Researcher: This site on Aciduliprofundum adenylate kinase mixes greasy side chains with charged ones across helices, a strand and a loop. How does a nanobody cover the former while satisfying the latter?

The target is MRVVAAGVPGVGKTSILNEVAKRSRYPIVNYGTLMFEMAQAEGLVNDRDEMRKLPVSTQRDLQRRAAEEIAKMNDVIVDTHLTIKTPAGYFPGLPKWVLDAMKPEMIVVIEASAAEIFERRKRDATRKRDFEGIEDIEEHLKVNRYTAFACSIYTGATVLILKNNEGELEKAVDRFMGALK

The starting nanobody is QVQLQESGGGLVQAGGSLRLSCAASGRLNTISAMGWFRQAPGKEREFVATVSTLVDNTVYADFVKGRFTLSRDNAKNMVYLQMNSLKPEDTAVYYCGALLMWAGSLSAEEVDYWGQGTQVTVSS

Modeller: All structures and binding effects here come from computation, not measurement. Numbering is sequential along each chain, not by an antibody scheme. Each trial mutates the parent, the best nanobody so far, and is compared with it.

Researcher: Does p.Ser32Ala improve binding?

Modeller: No, predicted binding is worse. Ser32 in CDR1 only grazes target Ile28, yet alanine leaves no reliable pose. That faint contact doesn't explain the loss; perhaps the hydroxyl supports the loop.

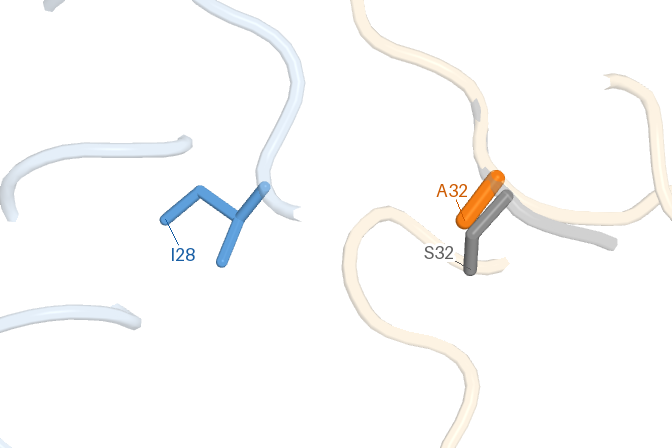
The p.Ser32Ala mutation near target Ile28, with the old side chain gray, the new one orange and target residues blue. The close-ups each come from a single predicted structure, whose polar contacts are dashed; the discussion ignores those that don't recur across predictions.

Researcher: Should p.Asn57Phe be avoided?

Modeller: Yes, predicted binding drops sharply. Asn57 in CDR2 hydrogen-bonds to target Glu37 and Gln40 and rests against Ala41. Phenylalanine's ring cannot make those bonds, which may be why no convincing complex emerges.

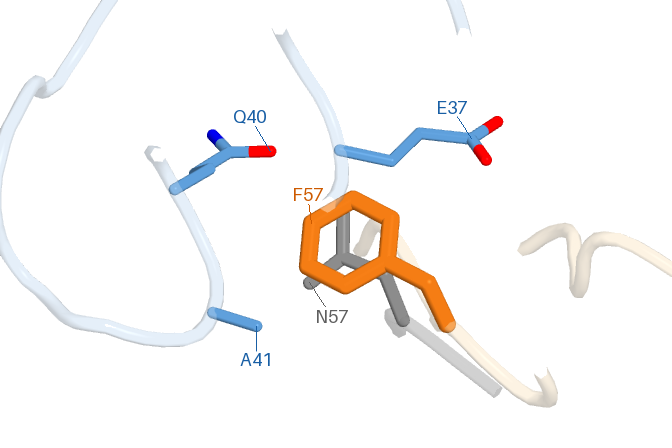
The p.Asn57Phe mutation with target Glu37, Gln40 and Ala41.

Researcher: True or false: p.Leu100Asp with p.Met101Ser would cost some binding.

Modeller: True, a large loss is predicted. In CDR3, Leu100 lies against target Ala21 and Lys22, while Met101 covers Leu17, Asn18 and Ile28. With shorter, polar replacements the pose becomes uncertain. Lost hydrophobic contact is a likely cause, but neither mutation can be singled out.

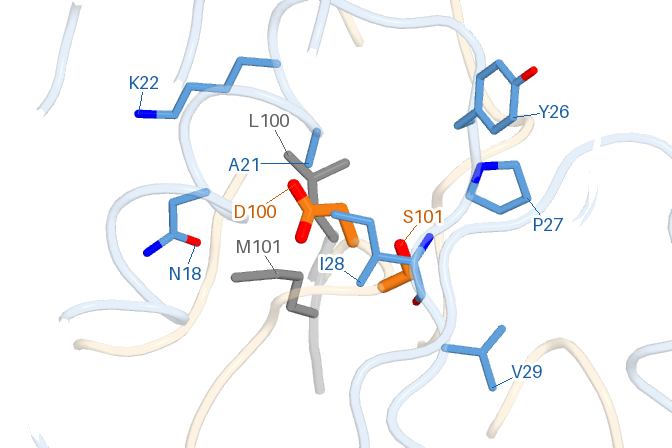
The p.Leu100Asp and p.Met101Ser variant laid onto the parent's pose, near target Asn18, Ala21, Lys22 and Ile28.

Researcher: Is p.Ser52Gln worth making?

Modeller: Probably not; binding is predicted to fall steeply. Ser52 in CDR2 just brushes target Glu37. Glutamine offers a longer polar arm, but no dependable pose results, and the contacts don't say why.

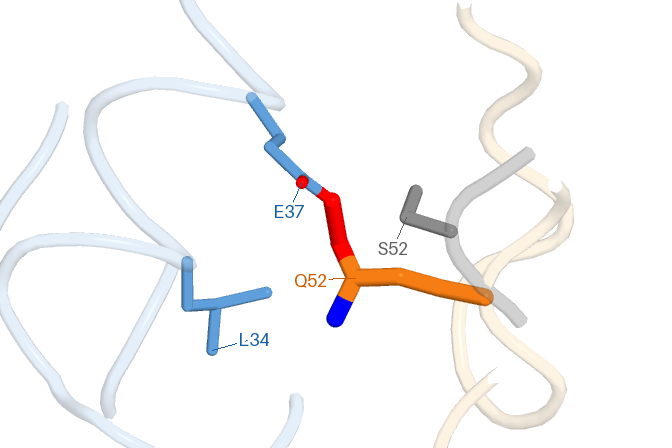
The p.Ser52Gln mutation with target Leu34 and Glu37.

Researcher: Is p.Met101Pro enhancing, neutral or detrimental?

Modeller: Strongly detrimental in the prediction. Methionine's flexible chain reaches target Leu17, Asn18 and Ile28, whereas the proline variant has no settled placement. Proline probably lacks that reach and may also distort CDR3.

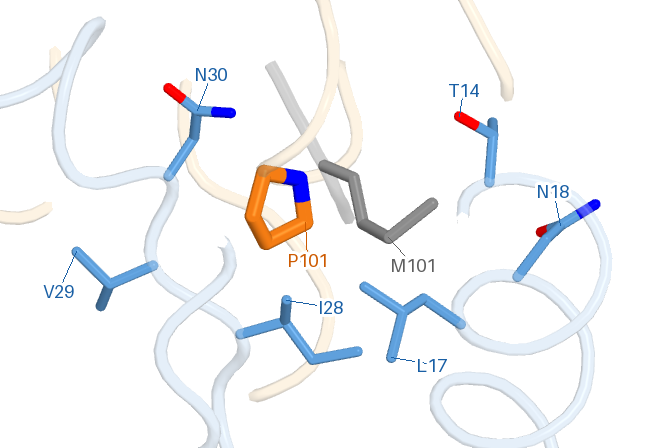
The p.Met101Pro mutation near target Leu17, Asn18 and Ile28.

Researcher: Does p.Thr30Ser help or hurt?

Modeller: Neither; predicted binding is about the same. Thr30 in CDR1 leans on target Arg25, while serine, a methyl group smaller, only skims Ala21 and the loop from Ser24 to Pro27. Binder Asn29 also loses its hydrogen bond to Arg25's backbone. The starting nanobody remains the parent.

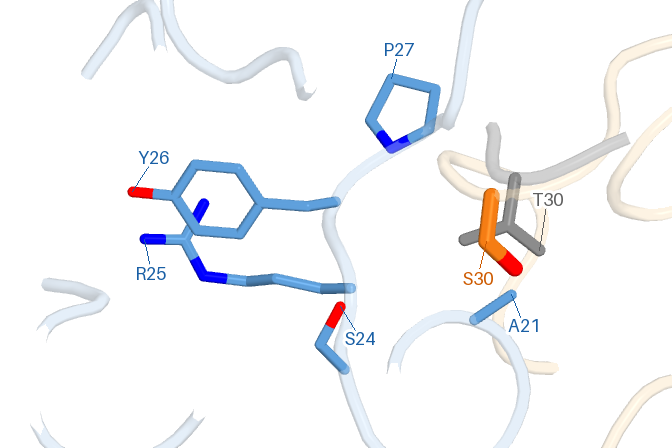
The p.Thr30Ser mutation with target Ala21, Ser24, Arg25, Tyr26 and Pro27.

Researcher: Does p.Asn57Val improve binding?

Modeller: No, predicted binding is far worse, with no trustworthy pose. Valine is close to asparagine in size but, like phenylalanine, cannot hydrogen-bond through its side chain to target Glu37 and Gln40. That suggests the amide matters more than size.

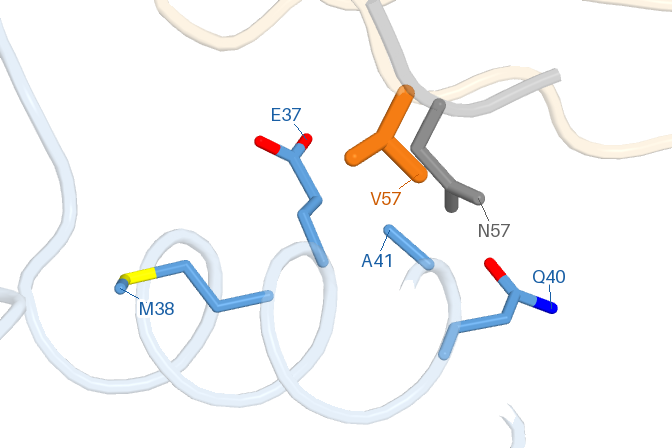
The p.Asn57Val mutation with target Glu37, Met38, Gln40 and Ala41.

Researcher: Should p.Ser52Tyr be avoided?

Modeller: No, it greatly boosts predicted binding. Where serine hardly meets target Glu37, tyrosine packs against both Glu37 and Leu34. A broad ring plausibly covers this helix face as neither serine nor glutamine can. This variant becomes the parent.

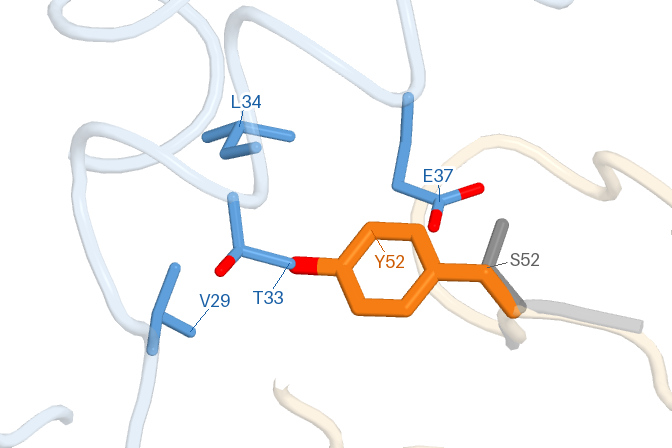
The p.Ser52Tyr mutation with target Val29, Thr33, Leu34 and Glu37.

Researcher: True or false: p.Trp102Ile would cost some binding.

Modeller: True, much of the predicted binding is lost. In this parent, Trp102 in CDR3 both presses against target Glu37 and hydrogen-bonds to it. Isoleucine gives no credible pose, presumably because it lacks the indole's broad face and NH donor.

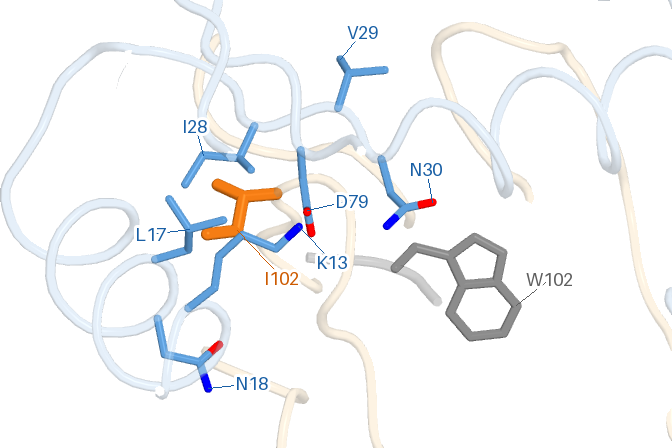
The p.Trp102Ile variant laid onto the parent's pose, near target Leu17, Asn18, Ile28 and Val29.

Researcher: Would p.Asn29Tyr be worthwhile?

Modeller: Probably not; a steep fall in binding is expected. Asn29 in CDR1 hydrogen-bonds to the backbone of target Arg25, and with tyrosine the docking is unresolved. That bond disappears with p.Thr30Ser at little cost, so ring bulk or altered loop shape may be the greater problem.

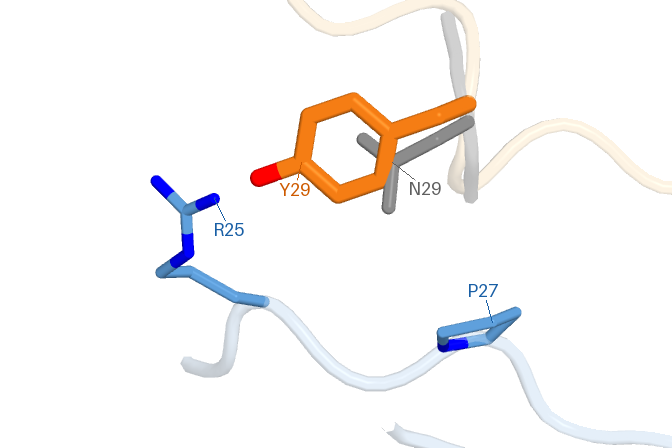
The p.Asn29Tyr mutation with target Arg25 and Pro27.

Researcher: How would you classify p.Tyr52Asn?

Modeller: As strongly detrimental to predicted affinity. The ring's contacts with target Leu34 and Glu37 vanish, and the nanobody adopts a different pose, with Asn52 against target Phe91. Serine, glutamine and asparagine all trail tyrosine, suggesting this position needs packing surface more than polarity.

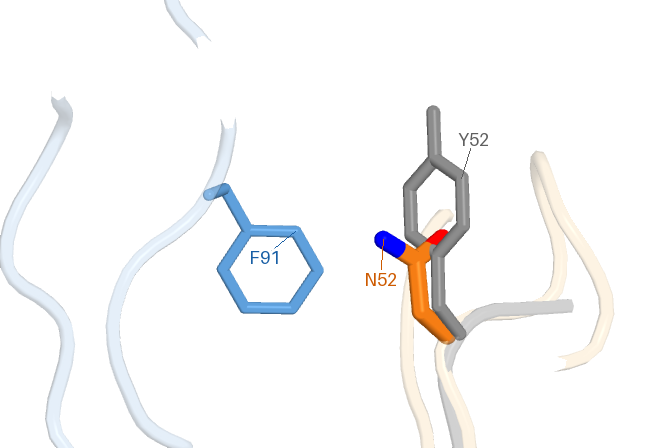
The p.Tyr52Asn mutation near target Phe91, with the parent laid onto the variant's pose.

Researcher: Does p.Thr30Ile with p.Asn57Leu help or hurt?

Modeller: It hurts predicted binding badly, and no clear pose remains. Isoleucine removes the hydroxyl from a residue touching target Arg25, and leucine removes the amide bonded to Glu37 and Gln40. The earlier position 57 results make leucine a suspect, but this trial cannot separate the two.

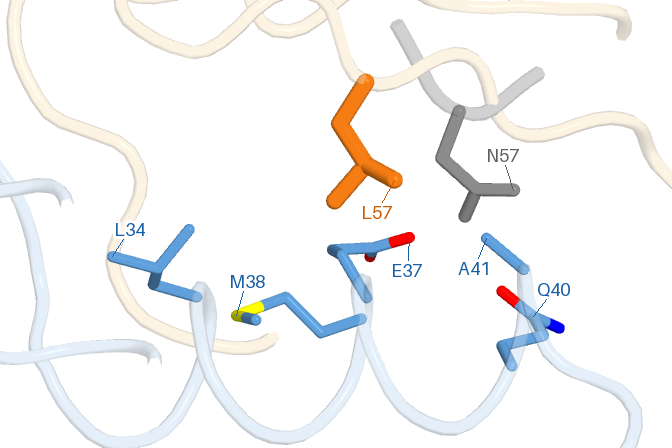
The p.Asn57Leu mutation with target Leu34, Glu37, Met38, Gln40 and Ala41.

Researcher: Does p.Ala33Arg with p.Val55Ile improve binding?

Modeller: Yes, predicted binding improves. Ala33 in CDR1 has no consistent target contact, whereas arginine forms a salt bridge with target Glu37. In CDR2, this parent's Val55 touches Glu37, and the larger isoleucine also reaches Met38 and Glu69. Binder Leu54 gains contact with target Met73, and binder Trp102 with target Thr33. Charge pairing and fuller packing could each contribute, so both mutations enter the parent without separate credit.

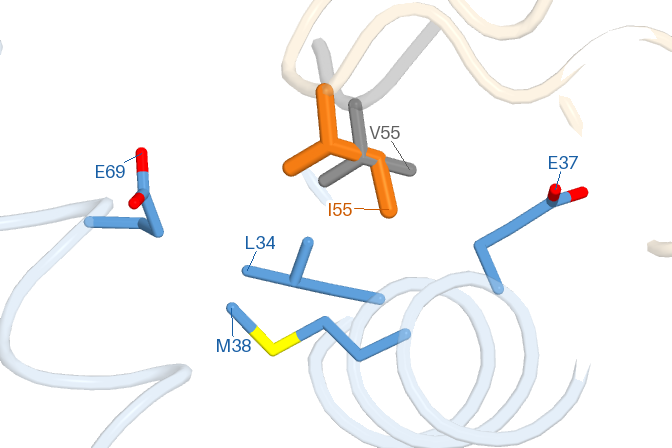
The p.Val55Ile mutation with target Leu34, Glu37, Met38 and Glu69.

Researcher: Should p.Ala103His be avoided?

Modeller: No, it raises predicted binding. Ala103 in CDR3 makes no lasting contact, while histidine lightly touches target Thr14 and Asn18. Binder Ile55 meanwhile loses target Glu69. Histidine may suit those polar neighbours, though such slight contacts hardly explain the gain. The mutation is carried forward.

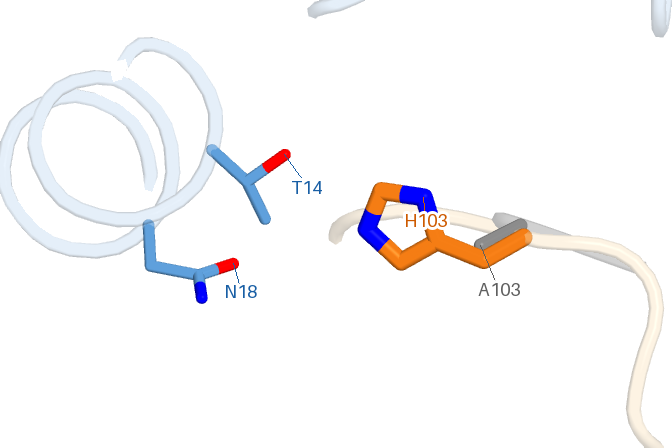
The p.Ala103His mutation with target Thr14 and Asn18.

Researcher: True or false: p.Asn57Glu with p.Leu100Trp would cost some binding.

Modeller: True, the predicted loss is large and the pose unreliable. Asn57 now hydrogen-bonds to target Glu37's backbone as well as its side chain and Gln40. Glutamate could be repelled by Glu37, while tryptophan could crowd target Ala21 and Lys22, where leucine fits. Either or both may be responsible.

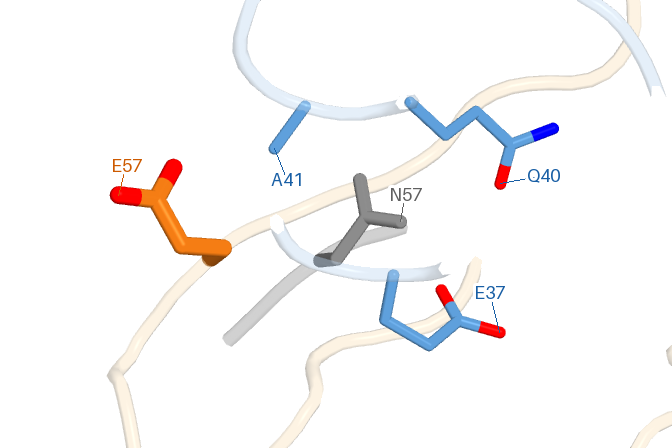
The p.Asn57Glu mutation with target Glu37, Gln40 and Ala41.

Researcher: Which design is best overall?

Modeller: The one carrying p.Ala33Arg, p.Ser52Tyr, p.Val55Ile and p.Ala103His. It is predicted to bind far better than the starting nanobody, with a confidently modelled interface.

Its sequence is QVQLQESGGGLVQAGGSLRLSCAASGRLNTISRMGWFRQAPGKEREFVATVYTLIDNTVYADFVKGRFTLSRDNAKNMVYLQMNSLKPEDTAVYYCGALLMWHGSLSAEEVDYWGQGTQVTVSS

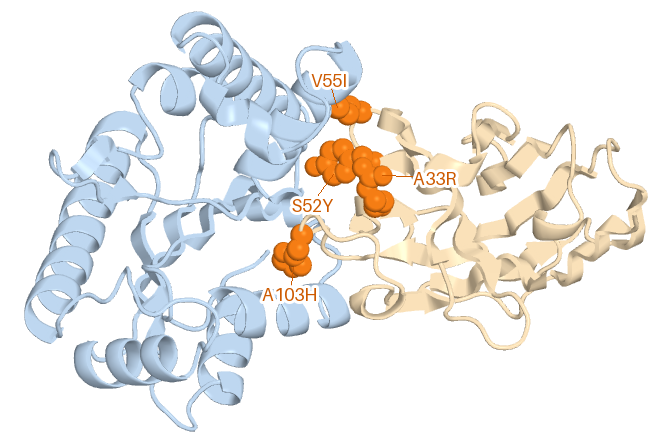
The whole final complex, with the target pale blue, the nanobody pale orange and side chains that differ from the start as orange spheres.

Researcher: So what does this target want from a binder?

Modeller: The predictions favor surrounding target Glu37 with complementary partners: a positive charge from binder Arg33, and hydrogen bonds from Asn57 and Trp102. Beside these, they favor Tyr52's ring over target Leu34, with aliphatic Leu54 and Ile55 covering target Val29, Leu34, Met38 and Met73.

In CDR3, they favor hydrophobic Leu100 and Met101 against target Leu17, Ala21 and Ile28, with His103 at the polar edge. In CDR1, binder Arg27 and Asn29 hydrogen-bond to the target backbone from Arg23 to Arg25, and position 30 accepts threonine or serine.

They disfavor hydrophobic replacements for Asn57, serine or amides at 52, proline at 101, isoleucine at 102, tyrosine at 29 and alanine at 32. Acidic residues at 57 or 100 also look unpromising, though they appear only alongside other mutations.